Q: The target is an Aspergillus coenzyme Q-binding protein COQ10 START domain-containing protein.

Target sequence: MDGTTMEQPATPTIQPGDAVLQLQSSVLIDAPIAAVWNALTDTSTWAKWNQFVPRVTMRAQQPDSPSLPSVSSDQQQQQQQPLSPVLRQGSHATFHVRMNAASPGPQREATVHLTVTECSPPDLLATTTTTTNPRARIVWVNDAPAQGFLMSSLLTAERVHELSVVDVAVGGEGEGGKVKQMTRVRNWENQTGYLAYVVRWMYGRVLREDFEIWVQGLKEYVELV

Starting nanobody, numbered sequentially: QVQLVESGGGSVQAGGSLRLSCVASGDVSKIILIGWFRQAPGKEREGVAALLKVLGKNYYADSVKGRFTVSLDNAKNTVYLQMNSLKPEDTALYYCAALTGLVGPYVDDEDFDYWGQGTQVTVSA

Backbone model:
């Protein structure tokens, strides 16, 4: 059994049957979904918990909110706000990746350019539908323009995080059937293209471990605060 | 270390053909991918074709598919780019490049470790 034998959900453009490399991890975190989401999307926290991707360079972003005929645009076009470390839809980021996160010692970091194509934060205030637990989702994909035309054609990679609030039974039976709300994080990636075969062959096992390190690091960090 | 030397560039009329050569030397057994790139004046460098050595697979940019062919002579450690039906828009400085190690699960042009000096191709109308 290698890193590609388990079935997993589609990513936005890659069905499971078309994926060459499939990676996934999942964790339950004893923390509110907003706290988990904030740690996940605020890349300034990643040096503290993310042994797989400890450093991120933000290259470009869309403004925080959709700009309607917005206020004063002249002076701010060139020297607008500094780029935020928070991932949101339209962010273009470079992840600096330790390919073998579990290994001690120095290692060369891989450079991965990506863009956030979906970002749905938890909607803690919406009540227009009946009692569904809050959910959140962020998707990033390889940033084809930043990776060059040829290389982006050899590999397509799509990474999804979904967060949900789940009710977990705690305590005994009888009247003590208490429920605790926890946050489930599902993290998965599909890769396709000829280079994905080489990635699977060379790094499949190590990447599967790295995906576990990712979600476990997130859990440990958020549960301490 | 790997060294790459391109040759075979020149001037031709539209519709003509050229064959570029890329001779690899040094630690050639470590090469995973050899790519051909080009850069026209005032334009960004772009990938043209690649040979994925470990799988024996070739890839071509849409703009050259059907006109360009990559091949490998293992005995001479030489990768060829056969360019047929050349157009003026193919005018560029052509480079070969080698990738000797995947550092991560996503690859970009900056991950190519070794580059040749380039050979000029000029196609006149």

All structures and effects here come from a prediction model, not from measurements.

What do the nanobody substitutions Leu33→Arg and Asp108→Tyr do?

A: Leu33 in CDR1 rests on target Leu154, while Asp108 in CDR3 touches target Gln147 and hydrogen-bonds to His113. Predicted binding is reduced. The mutant cannot be placed reliably, so the cause is unclear.

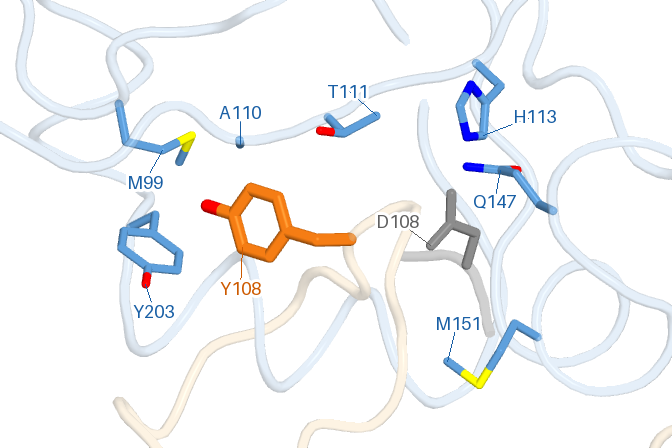
Asp108→Tyr overlaid on the starting pose near target His113 and Gln147, with the old side chain gray, the new one orange and the target blue. These views use one predicted model apiece and draw its polar contacts as dashes; a bond that most other predictions lack is treated as absent in the text.

Q: And Gly35→Arg with Asp111→Glu?

A: Gly35 in CDR1 has no stable contact, and Asp111 in CDR3 grazes target Thr111. The predicted effect is negative, with no trustworthy pose to explain it.

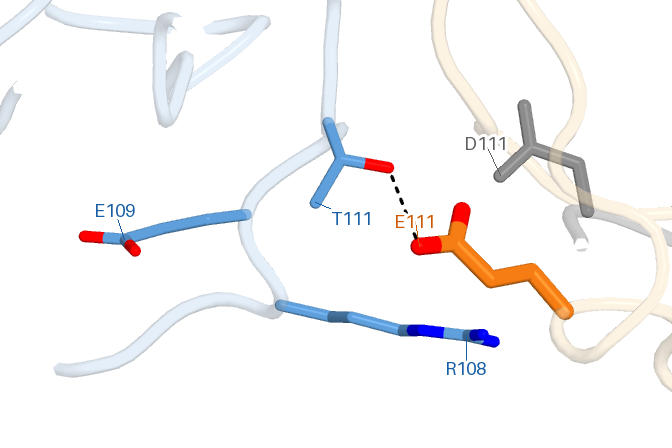
Asp111→Glu near target Arg108, Glu109 and Thr111.

Q: What about Pro105→Phe and Asp109→Val in CDR3?

A: Pro105 lies against target Met99 and Val199, and Asp109 pairs backbones with target Gln147. Predicted binding is essentially unchanged. Phe105 reaches target Val112 and Leu207, perhaps offsetting the loss of that pairing and of Tyr106's hydrogen bond to target Glu189.

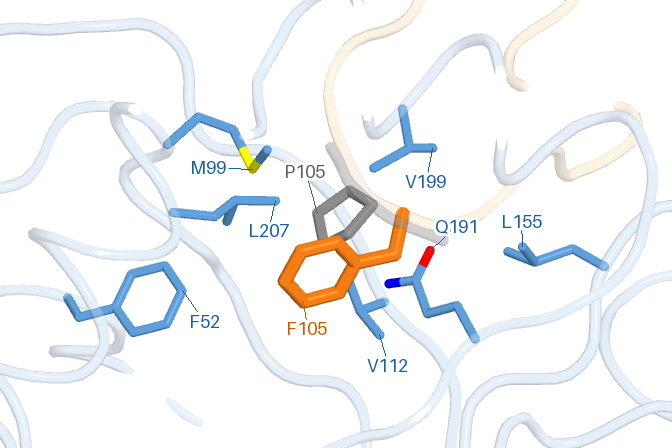
Pro105→Phe among target Met99, Val112, Val199 and Leu207.

Q: How do Val107→Met and Asp108→Val fare?

A: Val107 touches target Met151 and Leu195, and Asp108 bonds to target His113. The mutant scores about level with the parent sequence, still the starting nanobody. Met107 leaves Leu195 but gains a backbone hydrogen bond to target Gln147, possibly compensating for the bond Val108 cannot make.

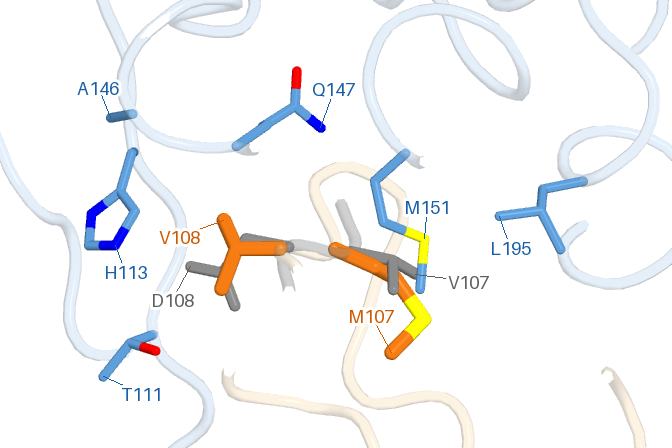
Val107→Met and Asp108→Val near target His113, Gln147 and Met151.

Q: What happens with Gly104→Asn and Val107→Pro?

A: Gly104 only brushes target Met99 and Ala110, while Val107 sits on target Met151 and Leu195. Predicted binding is greatly improved, and this becomes the parent sequence.

Asn104 rests on Ala110 and hydrogen-bonds to the backbone of target Thr111. Pro107 keeps valine's contacts and adds a backbone bond to target Gln147, while binder Asp109 gains one to Met151's backbone. Replacing glycine and adding proline may stiffen CDR3 in a shape suited to these bonds, though neither substitution can be credited alone.

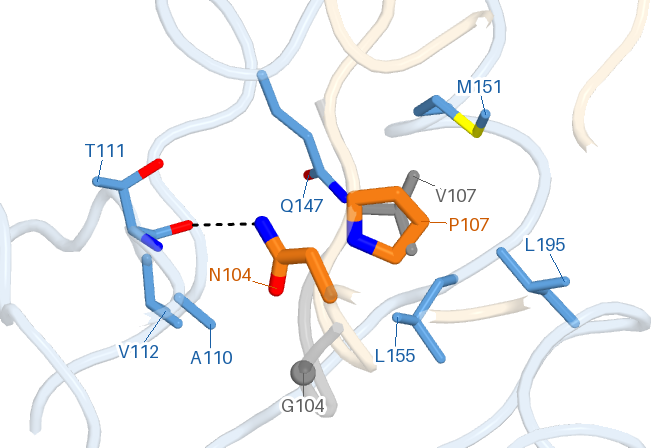
Gly104→Asn and Val107→Pro near target Ala110, Thr111, Gln147 and Met151.

Q: And Pro107→Val with Asp109→Ile?

A: Both old residues bond to target Gln147, and Asp109 also hydrogen-bonds to the backbone of target Phe149, Leu150 and Met151. The mutant scores far below the parent sequence, and its pose is uncertain. Isoleucine's side chain cannot accept hydrogen bonds, a plausible cause, although removing proline may also matter.

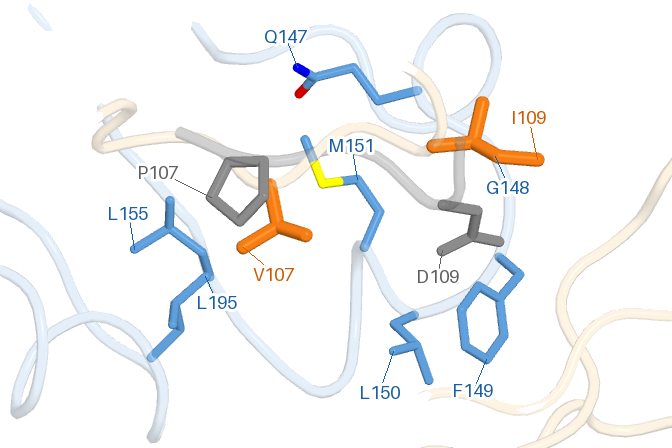
Pro107→Val and Asp109→Ile beside target Gln147 through Met151.

Q: What do Leu102→Phe and Phe112→Tyr do in CDR3?

A: Leu102 nestles among target Val198, Val199, Met202 and Tyr203, and Phe112 covers target Leu150 and Met151. The predicted effect is negative. Phe102 adds target Leu195, but Tyr112 loses Leu150. The ring at 102 may be too bulky, or the new hydroxyl may suit its greasy surroundings poorly.

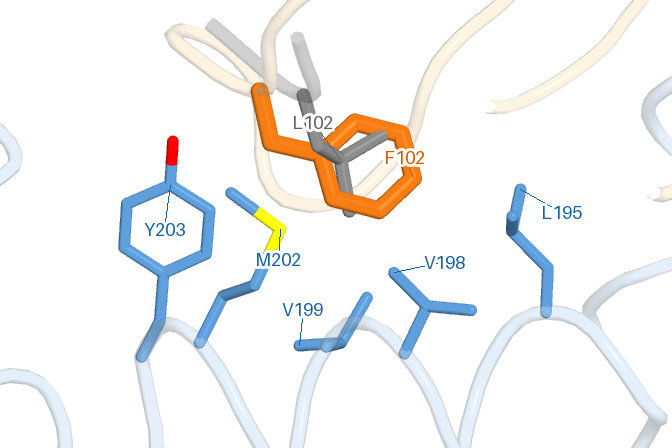
Leu102→Phe against target Leu195, Val198, Met202 and Tyr203.

Q: What about Val103→Glu alone?

A: Val103 makes only glancing contact with target Met99 and Tyr203. Predicted binding is improved, and the substitution is kept. Glu103 forms a salt bridge with target Arg108, so the gain likely comes from giving an underused position a complementary charge.

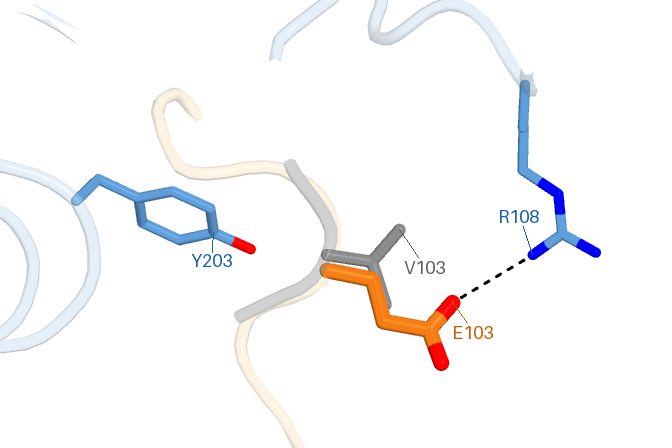
Val103→Glu near target Arg108 and Tyr203.

Q: And Leu52→Val with Asp108→Ser?

A: Leu52 in CDR2 touches target Tyr194 and Leu195, while Asp108 bonds to target His113 and touches Gln147. This mutant scores above the parent sequence and replaces it. Val52 retains only Tyr194, Ser108 retains only Gln147, and binder Pro107 loses Leu195. These thinner contacts do not explain the gain.

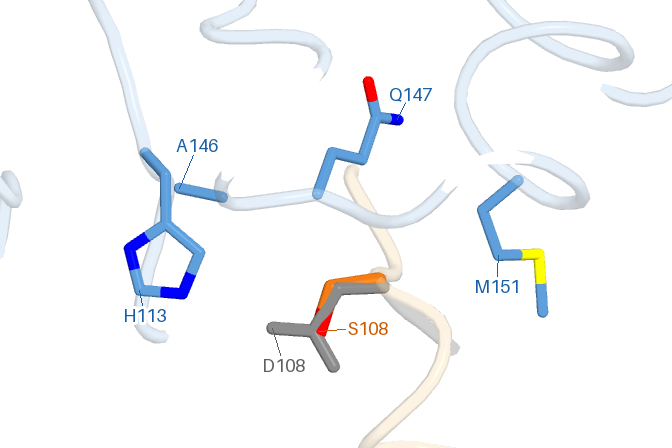
Asp108→Ser near target His113 and Gln147.

Q: How about Val52→Gly and Pro107→Phe?

A: Val52 leans on target Tyr194, and Pro107 engages target Gln147 and Met151. Predicted binding is sharply reduced. Phe107 keeps both partners and adds target Leu195, but Gly52 hardly reaches Tyr194, and binder Tyr59 loses target Leu150 and its bond to Ser153. Weaker CDR2 packing or a looser CDR3 could be responsible.

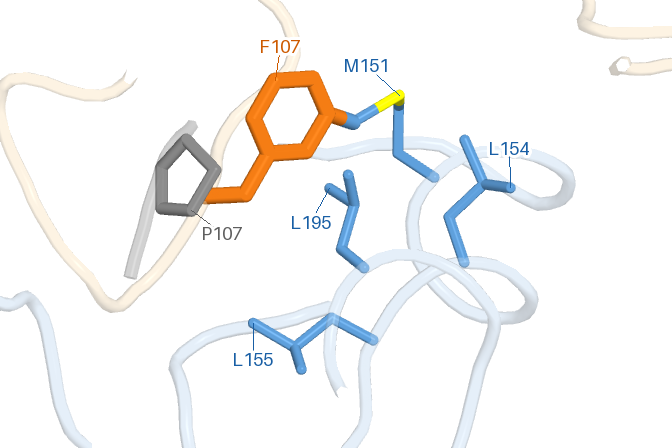
Pro107→Phe among target Met151, Leu154, Leu155 and Leu195.

Q: What follows from Pro105→Ala and Tyr106→Val?

A: Pro105 touches target Met99, Val199 and Tyr203. Tyr106 lies on target Val112 and Ala157 and hydrogen-bonds to Glu189 and Gln191. The predicted effect is roughly neutral. Val106 preserves the nonpolar contacts, while Ala105 touches target Met99 and Leu207 and bonds to Gln191 through its backbone, which may make the tyrosine hydroxyl dispensable.

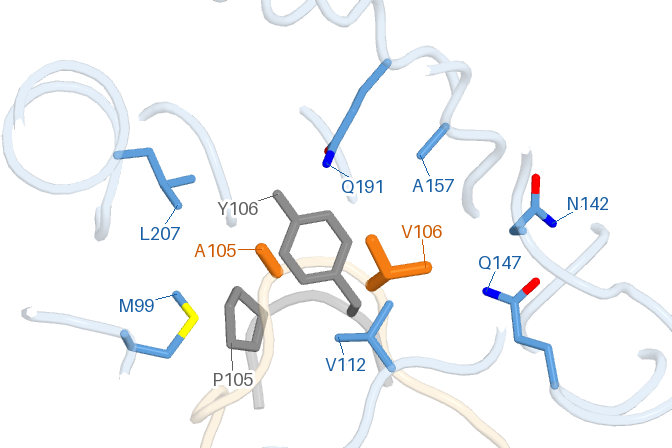
Pro105→Ala and Tyr106→Val near target Met99, Val112, Ala157 and Gln191.

Q: And Gly35→Leu with Leu55→Phe?

A: Gly35 skims target Leu150, and Leu55 in CDR2 rests on target Tyr194 and Tyr197. The predicted effect is strongly negative. Leu35 now meets Leu150, but binder Ala50 loses it, Val52 leaves Tyr194, and Phe55 only grazes target Tyr197 and Trp201. The added bulk may push CDR2 out of place.

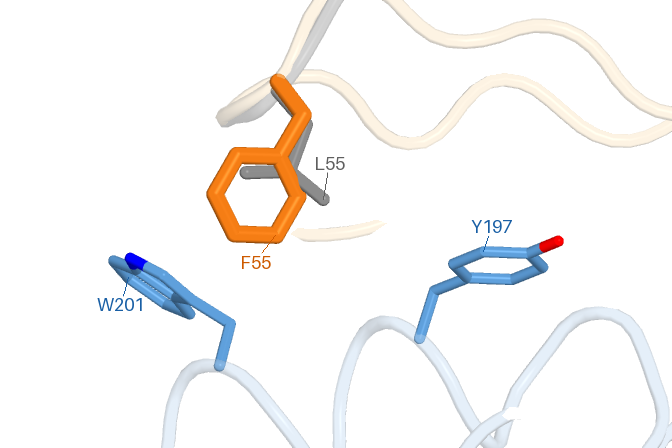
Leu55→Phe near target Tyr197 and Trp201, with the old binder overlaid on the new pose.

Q: What do Leu33→Val and Gly101→Arg do?

A: Leu33 contacts target Met151 and Leu154, while Gly101 in CDR3 has no lasting partner. Predicted binding is improved, and both substitutions join the parent sequence. Val33 makes little contact, and Arg101 sits near target Arg108, a normally repulsive pairing. Any benefit may be indirect: binder Val52, Leu99 and Pro105 pick up target Leu154, Met151 and Val112 respectively, although other CDR3 contacts disappear.

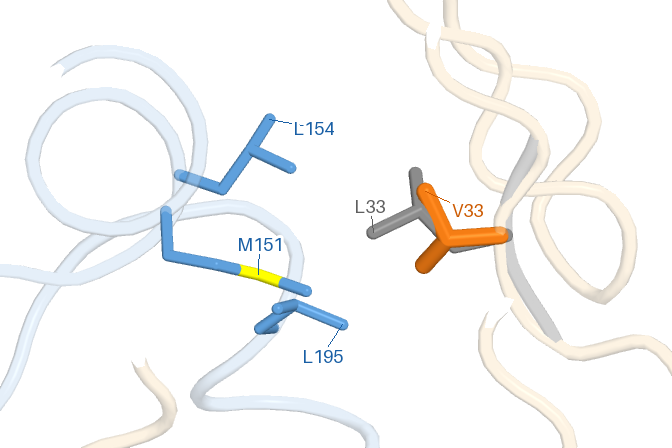
Leu33→Val near target Met151, Leu154 and Leu195.

Q: What about Lys57→Arg and Asn58→Ile in CDR2?

A: Lys57 lies along target Tyr194, which Asn58 just brushes. Predicted binding is about the same. The new residues repeat those contacts, suggesting that either long side chain serves at 57.

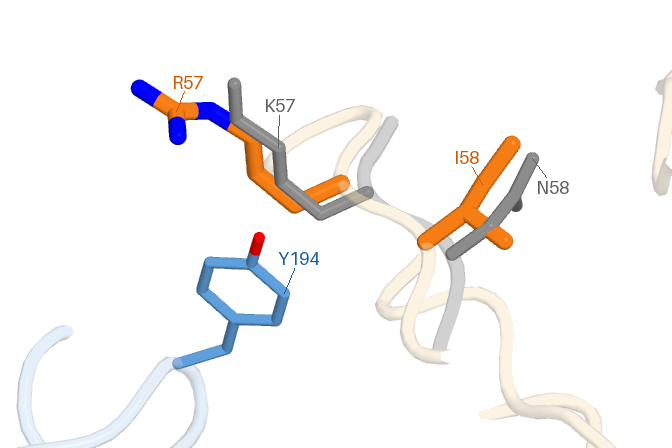
Lys57→Arg and Asn58→Ile beside target Tyr194.

Q: How do Leu102→Trp and Glu110→Tyr fare?

A: Leu102 contacts target Val198, Val199 and Met202, with a backbone bond to Tyr203, and Glu110 grazes target His113. The mutant scores below the parent sequence. Trp102 adds packing on target Leu195 and Tyr203, and Tyr110 skims target Ala146. However, binder Val52 loses target Tyr194, and Tyr106 loses packing on target Asn142 and Glu189, so the larger rings may unsettle the overall fit.

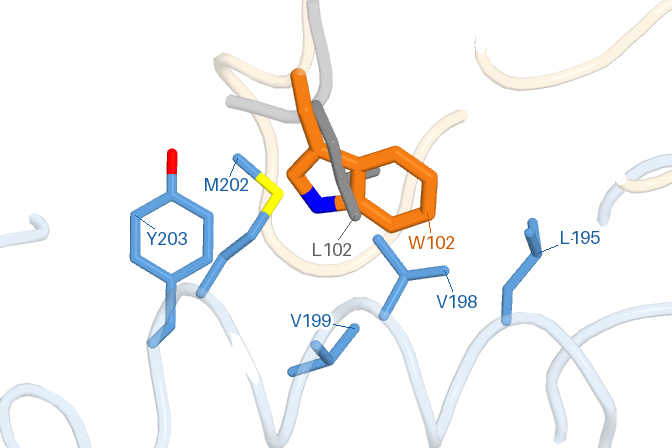
Leu102→Trp against target Leu195, Val198, Met202 and Tyr203.

Q: And Val28→Thr with Asn58→Ile?

A: Val28 in CDR1 has no consistent contact, and Asn58 barely reaches target Tyr194. The predicted effect is negligible. Binder Ala50 gains target Leu154, but both substituted positions remain peripheral, which probably explains their tolerance.

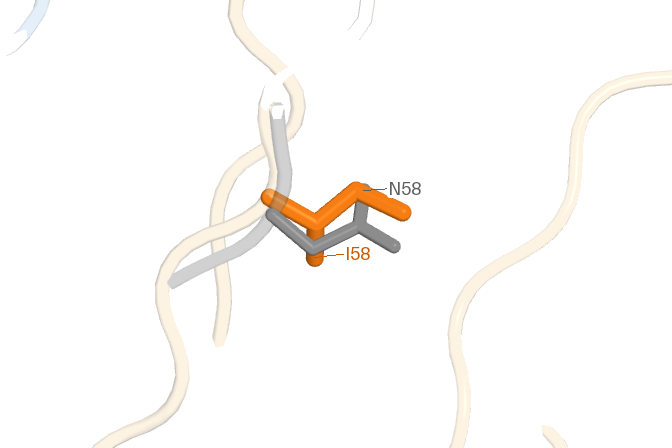
Asn58→Ile, with no target residue close enough to draw.

Q: Which design comes out best overall?

A: It carries Leu33→Val, Leu52→Val, Gly101→Arg, Val103→Glu, Gly104→Asn, Val107→Pro and Asp108→Ser. Its predicted binding is far above the start's, with a confidently modelled interface.

Final nanobody: QVQLVESGGGSVQAGGSLRLSCVASGDVSKIIVIGWFRQAPGKEREGVAALVKVLGKNYYADSVKGRFTVSLDNAKNTVYLQMNSLKPEDTALYYCAALTRLENPYPSDEDFDYWGQGTQVTVSA

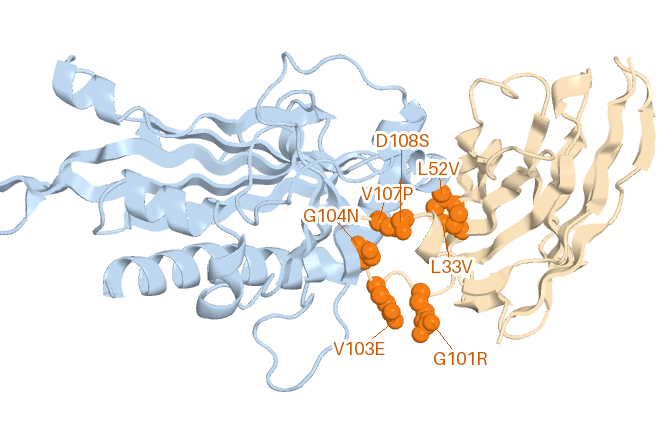
The whole final complex, with the target pale blue, the binder pale orange and the substituted side chains as orange spheres.

Q: What does this target want from a binder?

A: The predictions favor a CDR3 that combines hydrogen bonds with nonpolar packing. Asn104 bonds to the backbone of target Thr111, Pro107 and Asp109 hold the target stretch from Gln147 to Met151, and acidic Glu103 pairs with target Arg108. Leu102 suits the hydrophobic target helix around Val198 and Met202. Nonpolar Val52 and Leu55 cover target Tyr194, while Phe37, Ala50, Tyr59 and Phe112 surround target Leu150.

Binder positions 28, 57, 58, 105, 106 and 108 tolerate some variety. The predictions disfavor aromatic rings at 102, large residues at 35, glycine at 52, and replacing Pro107 and Asp109 together, though each warning rests on paired substitutions.